Shaping a nanobody against the response regulator MprA

The surface this nanobody covers on MprA, a response regulator from Pirellulaceae, is one face of a helix and the strand beside it. Charged side chains flank an exposed tyrosine and leucine, and the strand offers backbone for hydrogen bonding. Every structure and outcome here is computed, and none is measured.

The target sequence, which may be a single domain of the protein: MNTILLIDDDELDQYLCSRVFKRSGLSLNLLTASDGVEALELLSDTERCPDLILLDINMPRMNGLEFLTEFSKFEHRDLPVIVMLTSSDQRSDREAAMKHPAVKDYFLKPLCKEMIEKLVSLVQAAKADVEAKEQE

The starting nanobody: QVKLQESGGGLVQPGESLTLSCAVSVRVSDAAPIGWYRQAPGKQREMVASIFSSGRLLYLDSVKGRFTVSRDNTKNTVKLQMNSLKPEDTAIYYCNAIFRRRGIWDEYWGQGTQVTVSS

Predicted starting complex, target first:
Amino acid sequence: MNTILLIDDDELDQYLCSRVFKRSGLSLNLLTASDGVEALELLSDTERCPDLILLDINMPRMNGLEFLTEFSKFEHRDLPVIVMLTSSDQRSDREAAMKHPAVKDYFLKPLCKEMIEKLVSLVQAAKADVEAKEQE
Amino acid sequence: QVKLQESGGGLVQPGESLTLSCAVSVRVSDAAPIGWYRQAPGKQREMVASIFSSGRLLYLDSVKGRFTVSRDNTKNTVKLQMNSLKPEDTAIYYCNAIFRRRGIWDEYWGQGTQVTVSS
Repeated sequence: MNTILLIDDDELDQYLCSRVFKRSGLSLNLLTASDGVEALELLSDTERCPDLILLDINMPRMNGLEFLTEFSKFEHRDLPVIVMLTSSDQRSDREAAMKHPAVKDYFLKPLCKEMIEKLVSLVQAAKADVEAKEQE
Repeated sequence: QVKLQESGGGLVQPGESLTLSCAVSVRVSDAAPIGWYRQAPGKQREMVASIFSSGRLLYLDSVKGRFTVSRDNTKNTVKLQMNSLKPEDTAIYYCNAIFRRRGIWDEYWGQGTQVTVSS
């Protein structure tokens, strides 16, 4: 797990996430976007694809569920993995997000160390699937 | 190239005050968050006070009510007013700033200034 895109409009939540990742000791690149529109621009303009997207729901201009709809229009392999990281505990939001094949889990804020261990496992599993397909 | 330069540290008695200042080589208003960390010998560096772009302030619980962080956009400085200093406030204090550029968070640190509160 080398590159993470964090999509969240809350500057404090972005900062706190950055501190949790720094404390984990993982050597990784953190990219941030403040809404779904900025996130799509970063994804279209970068040569580096993230391994993981952490996605909030409640954001201005393009919320997290709208982002998932637009992102689904792109052709995807097993990466990036998307995990929701949001304050929303509504069942309808969870069901809507989890319909998307790229969404692998749904976490409630705040990000904690135990969640990082799960994220590493999800990304490693997705990378193993990519490698298995390339070896066939 | 962003540079952060701290000043204002020194030796003081318990209950006294100090003002730390951080000079920023670029527009300080472009940094968010910007603020202060400290590190005591043998301990991890910890956030003391931060200013976010919304104007939101965040303080370490043990310094709330005693320390005040402020930003002067005209002078390109960030200040930490430290009142009612205690021996446990003894540490190297670092200015820290994050600049966001095309989604990338660029973090910068000063070299630190020593604050010593005698026991």

Residues are numbered sequentially along each chain, without an antibody numbering scheme. Each candidate makes one mutation in the nanobody and is compared with the best design so far.

Q: Gly103 in CDR3 forms a backbone-to-backbone hydrogen bond with target Thr32. Is complex formation favoured or disfavoured by G103M?

A: Disfavoured, in the prediction. The candidate has no reliable docked arrangement, so there are no contacts to explain why methionine fares poorly.

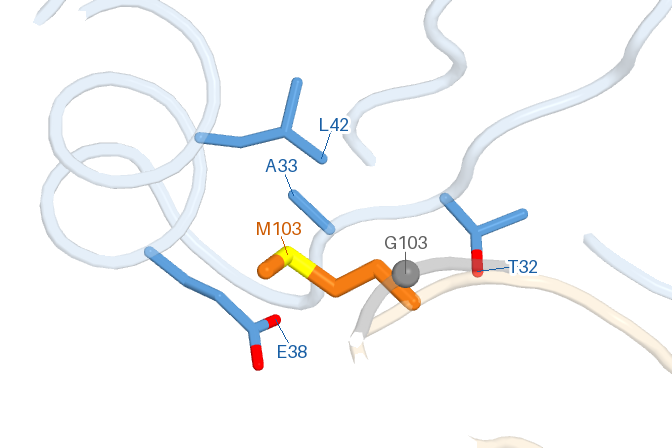
G103M near target Thr32, Glu38 and Leu42, with the old side chain gray, the new one orange and target residues blue. The close-ups each come from a single predicted structure, whose polar contacts are dashed; a bond that most other predictions lack is treated as absent in the text.

Q: Arg100 in CDR3 hydrogen-bonds to target Thr32. Is R100N affinity-enhancing, affinity-reducing or affinity-neutral?

A: Affinity-neutral, as modelled, so arginine stays. Asparagine keeps the bond to Thr32, and the backbone of binder Ser54 gains one to target Glu11. A shorter polar group seems able to do the job.

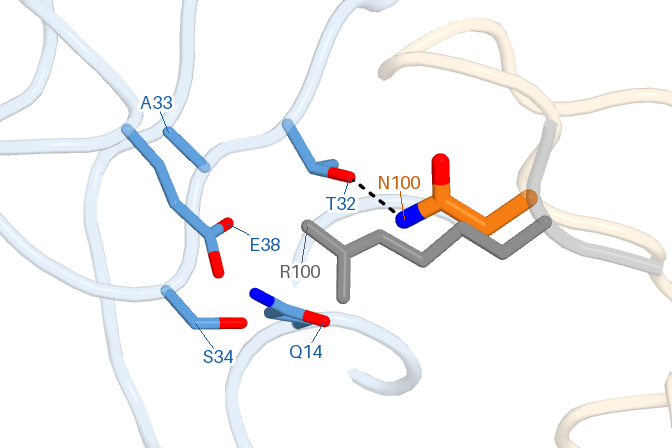
R100N with target Gln14, Thr32 and Glu38.

Q: Pro33 in CDR1 rests against target Tyr15. Which binds more strongly, P33E or the best design so far?

A: The best design so far, by a wide predicted margin. No dependable pose emerges for the candidate. Plausibly, glutamate gives up proline's rigidity and ring contact while bringing negative charge near target Glu11.

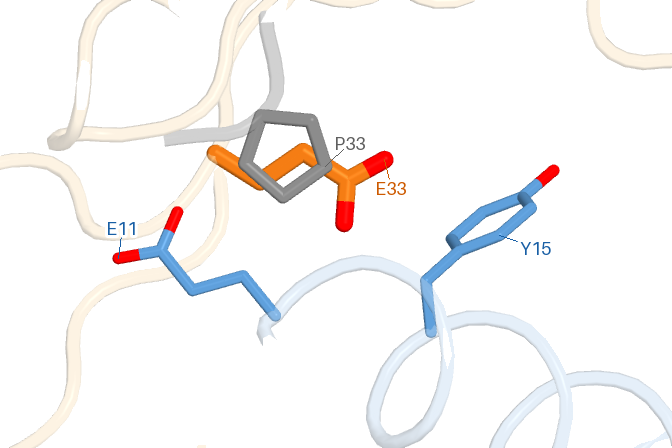
P33E with target Glu11 and Tyr15.

Q: Ala32 in CDR1 only grazes target Glu11. Is the effect of A32S on affinity positive, negative or null?

A: Positive in the prediction, and A32S is carried forward. Serine hydrogen-bonds to Glu11, and binder Leu58 now meets target Leu12. A hydroxyl probably suits this spot because it gives the carboxylate a partner while adding little bulk.

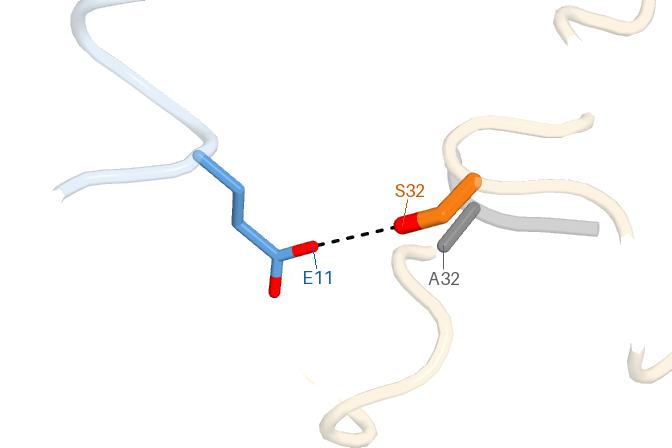
A32S with target Glu11.

Q: Binder Arg100 now makes a salt bridge with target Glu11 and a hydrogen bond to Gln14. Does R100P favour or disfavour the complex?

A: The complex is predicted to be disfavoured. Proline makes no lasting contact, binder Gly103 and Ile104 lose their hold on the target strand, and framework Tyr37 loses its bond to target Arg19. Proline cannot donate a hydrogen bond, and its constrained backbone may distort CDR3.

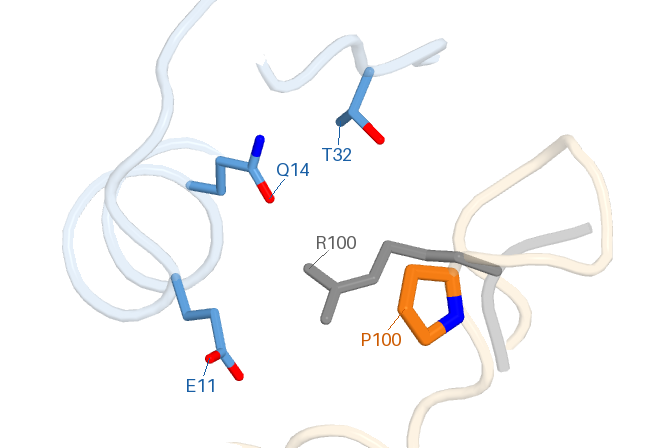
R100P with target Glu11, Gln14 and Thr32.

Q: Ile34 in CDR1 has no persistent contact with the target. Does I34V enhance affinity, reduce it or leave it alone?

A: It enhances predicted affinity and joins the design. Valine makes no lasting target contact either, so the interface does not explain the gain. The smaller side chain might help the loop settle against the nanobody's core.

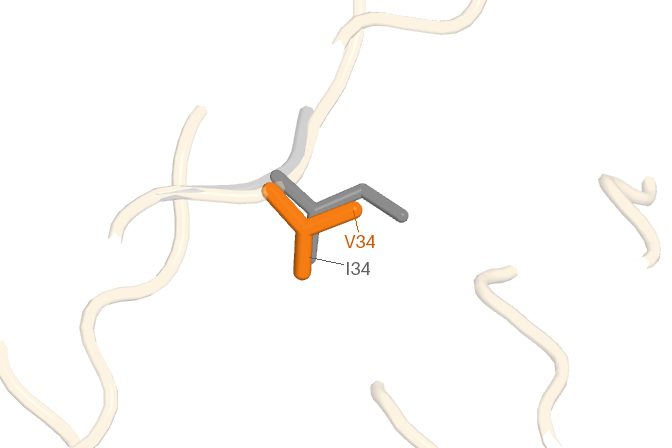
I34V, with no target residue close enough to be drawn.

Q: Binder Arg100 at this stage hydrogen-bonds to target Gln14. How does R100E rank against the best design so far?

A: The best design so far is predicted to bind more strongly. Glutamate merely brushes target Thr32. Binder Trp105 gains a bond to Thr32 but lets go of target Leu30, and binder Ser53 loses its bond to Glu11. Since neutral asparagine is tolerated, the likely trouble is an acid near the target's own acidic residues.

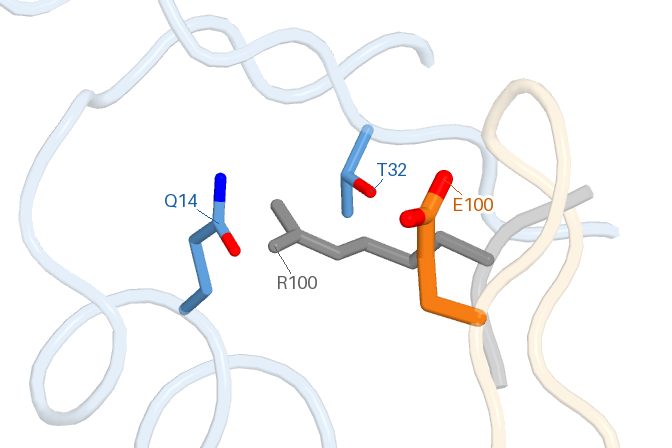
R100E with target Gln14 and Thr32.

Q: Phe52 in CDR2 lies against target Glu11, Leu12 and Tyr15. Is the effect of F52Y positive, negative or null?

A: Strongly negative, by prediction, and the candidate has no trustworthy pose. Tyrosine adds only a hydroxyl, which suggests a snug site with no room or partner for one.

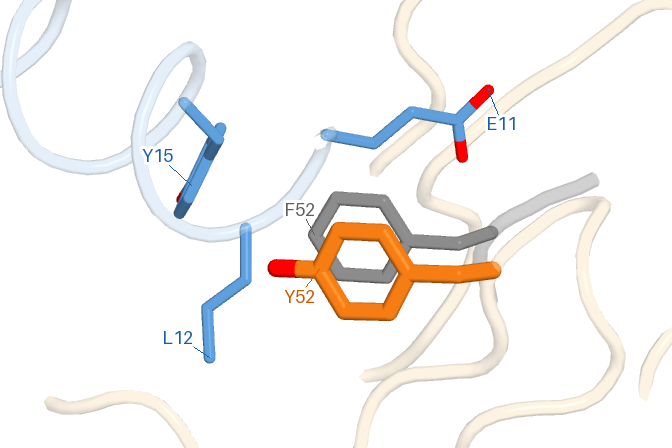
F52Y with target Glu11, Leu12 and Tyr15.

Q: Binder Gly103 still pairs with the backbone of target Thr32. Is complex formation favoured or disfavoured by G103Q?

A: Heavily disfavoured, as computed. Glutamine keeps the pairing, packs against target Thr32 and Leu42, and hydrogen-bonds to Glu38. However, binder Trp105 trades its hold on target Leu30 for a bond to Thr32, and binder Ser53 releases Glu11. The same shifts accompany R100E, so they may cost more than the new contacts supply.

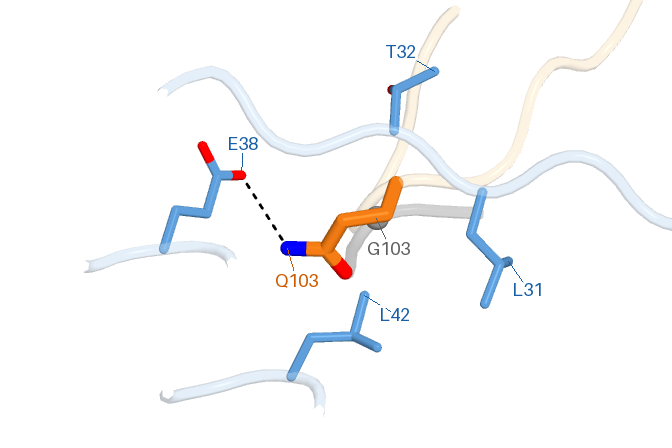
G103Q with target Thr32, Glu38 and Leu42.

Q: Binder Ser32 hydrogen-bonds to target Glu11. Is S32R affinity-enhancing, affinity-reducing or affinity-neutral?

A: Sharply affinity-reducing, in the model. Arginine leans on Glu11 without forming a salt bridge. The backbone of binder Ser53 gains a bond to Glu11, but binder Leu58 leaves target Leu12 and Tyr15. The side chain is probably too long to use its charge here.

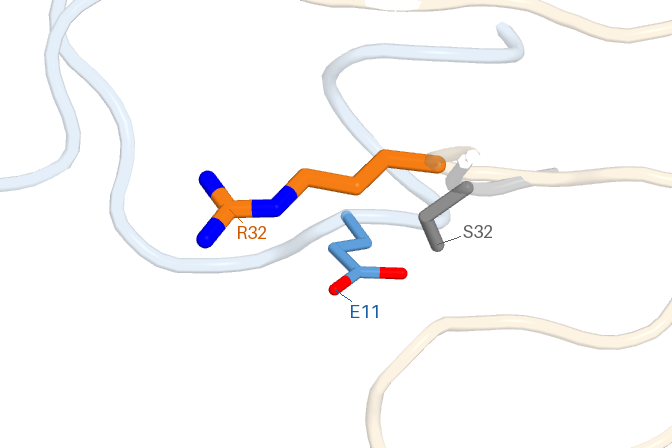
S32R with target Glu11.

Q: Trp105 in CDR3 touches target Gln14, Tyr15, Ser18, Leu30 and Thr32, and pairs with the backbone of Leu30. Which binds more strongly, W105Y or the best design so far?

A: The candidate is predicted to be stronger, and W105Y is kept. Tyrosine retains the backbone pairing and the packing against Ser18, Leu30 and Thr32, and adds a hydrogen bond to Ser18. Binder Arg100 settles against target Glu11, while binder Arg56 loses a salt bridge to target Asp10. A smaller ring with a polar tip seems to fit well between helix and strand.

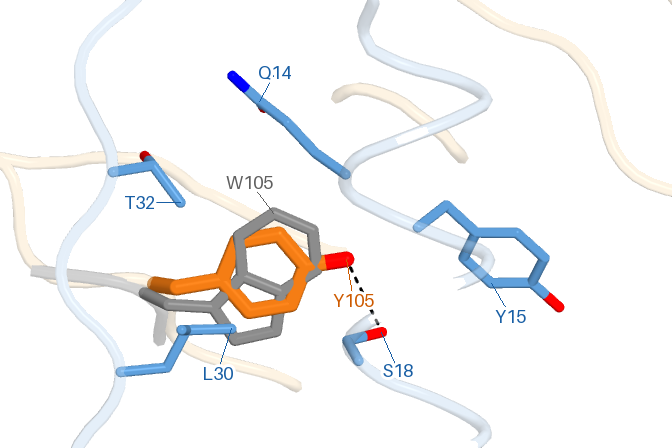
W105Y with target Gln14, Tyr15, Ser18, Leu30 and Thr32.

Q: Binder Arg100 now rests on target Glu11 and hydrogen-bonds to Gln14. In this setting, is the effect of R100N positive, negative or null?

A: Null, as predicted, so arginine remains. Asparagine bonds to target Thr32, including its backbone, and binder Ser54 bonds to Glu11. Binder Tyr105 gains contact with target Gln14 but loses its bond to Ser18. These exchanges appear to cancel.

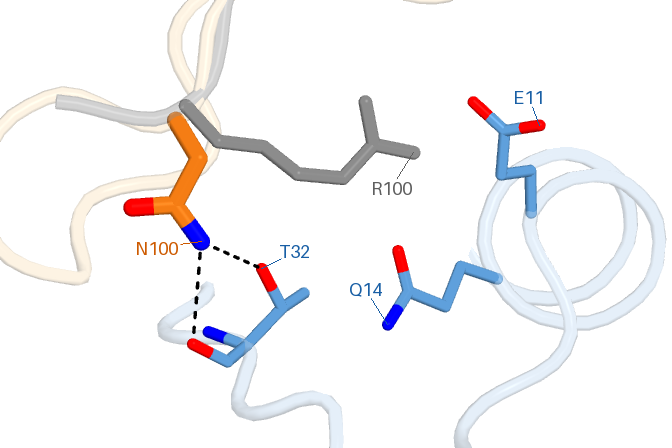
R100N with target Glu11, Gln14 and Thr32.

Q: Binder Ser32 continues to donate a hydrogen bond to target Glu11. Does S32E favour or disfavour the complex?

A: It greatly disfavours the modelled complex. Glutamate presses against Glu11, placing like charges together. Some polar contacts form elsewhere, but binder Ser53 and Arg100 lose their contacts with Glu11, and binder Tyr37 its bond to target Arg19. Repulsion probably adds to the size problem suggested by arginine.

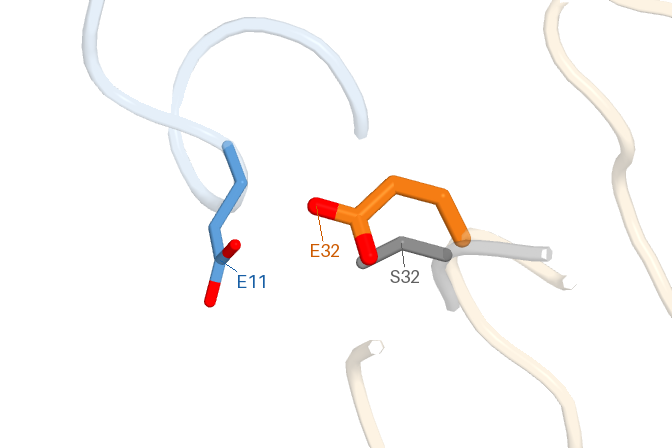
S32E with target Glu11.

Q: Binder Gly103 holds target Thr32 through its backbone alone. Does G103R enhance affinity, reduce it or leave it alone?

A: Predicted affinity is about the same, and glycine stays. Arginine preserves the backbone bond, packs against target Glu38 and Leu42, and forms a salt bridge with Glu38. That bridge may offset a cost of replacing glycine which methionine and glutamine cannot repay.

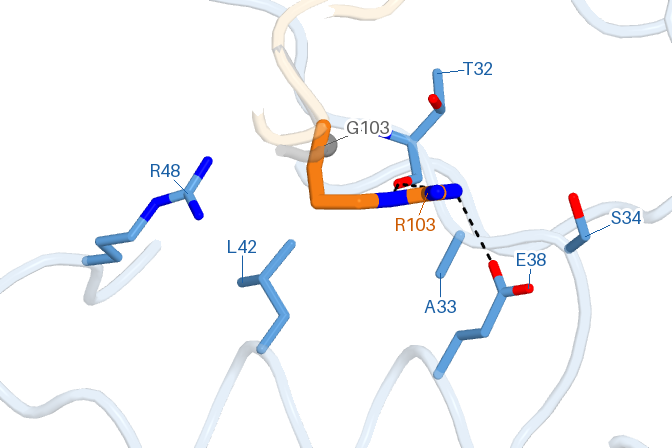
G103R with target Thr32, Glu38, Leu42 and Arg48.

Q: Ile98 in CDR3 packs against target Tyr15. How does I98R rank against the best design so far?

A: The best design so far is predicted to be much stronger. Arginine still touches Tyr15 and bonds to target Ser18, but binder Tyr37 loses its bond to target Arg19, and binder Arg100 shifts from Glu11 and Gln14 to Thr32. A long, positive side chain near Arg19 probably disturbs a site suited to a compact hydrophobe.

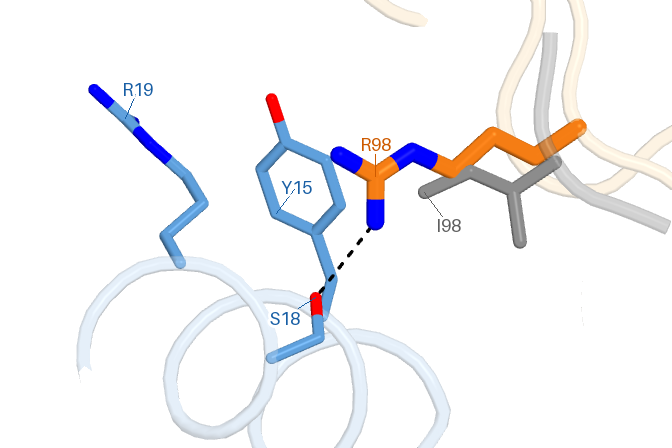
I98R with target Tyr15, Ser18 and Arg19.

Q: Arg102 in CDR3 sits close to the like charge of target Arg48. Is the effect of R102T positive, negative or null?

A: Negative, in the prediction. Threonine removes the charge pairing and just skims target Leu42, while binder Arg56 regains its bridge to target Asp10. The contacts do not account for the loss.

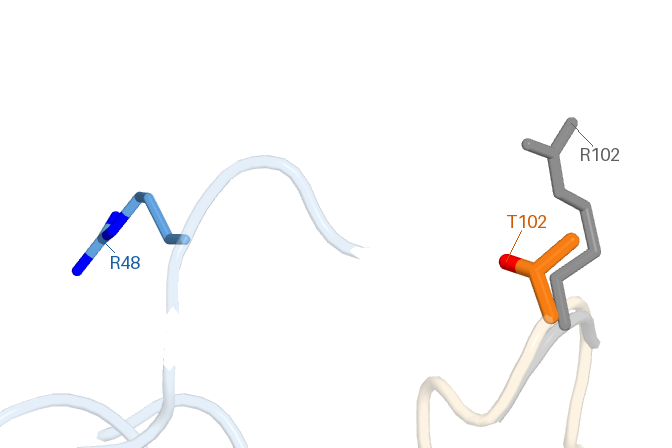
R102T with target Arg48.

Q: Binder Tyr105 hydrogen-bonds to target Ser18, packs against Ser18, Leu30 and Thr32, and pairs with the Leu30 backbone. Is complex formation favoured or disfavoured by Y105I?

A: Strongly disfavoured, as computed. Isoleucine still touches Leu30 and Thr32 but loses Ser18 and the backbone pairing. Salt bridges from binder Arg56 to target Asp10 and binder Arg102 to target Asp45 do not compensate. The site seems to need the reach of an aromatic ring.

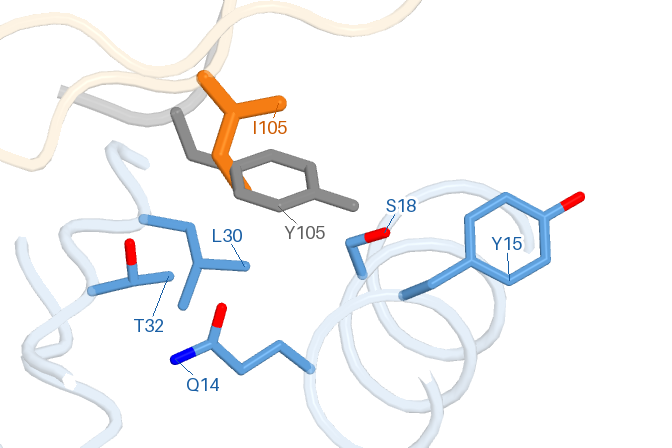
Y105I with target Gln14, Tyr15, Ser18, Leu30 and Thr32.

The best design overall carries A32S, I34V and W105Y. It is predicted to bind far better than the starting nanobody, with a confidently modelled interface.

Its sequence: QVKLQESGGGLVQPGESLTLSCAVSVRVSDASPVGWYRQAPGKQREMVASIFSSGRLLYLDSVKGRFTVSRDNTKNTVKLQMNSLKPEDTAIYYCNAIFRRRGIYDEYWGQGTQVTVSS

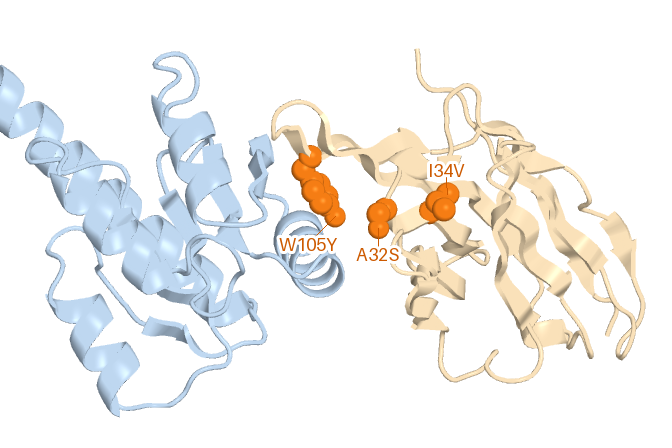
The whole final complex, with the target pale blue, the binder pale orange and the side chains that differ from the start as orange spheres.

On the target helix, the predictions favour compact nonpolar packing: binder Pro33, Phe52 and Ile98 around target Tyr15, with binder Phe52, Arg56 and Leu58 against target Leu12. Target Glu11 is best served by small hydrogen-bond donors, the serines at binder positions 32 and 53. Binder Tyr37 bonds to target Tyr15 and Arg19, and binder Glu107 pairs with target Arg19 and Lys22, though neither binder position is varied here.

Along the strand, they favour backbone pairing from binder positions 103 and 105 to target Thr32 and Leu30. That means glycine or arginine at 103 and an aromatic at 105, preferably tyrosine, which also bonds to target Ser18. Binder position 100 accepts arginine or asparagine, while valine at 34 and arginine at 102 are preferred for reasons the contacts leave open.

The predictions argue against acids at binder positions 32, 33 and 100, arginine at 32 or 98, a hydroxyl on the ring at 52, proline at 100, methionine or glutamine at 103, and isoleucine at 105. New contacts at the edge appear to be a poor trade when they loosen the grip on the helix or strand.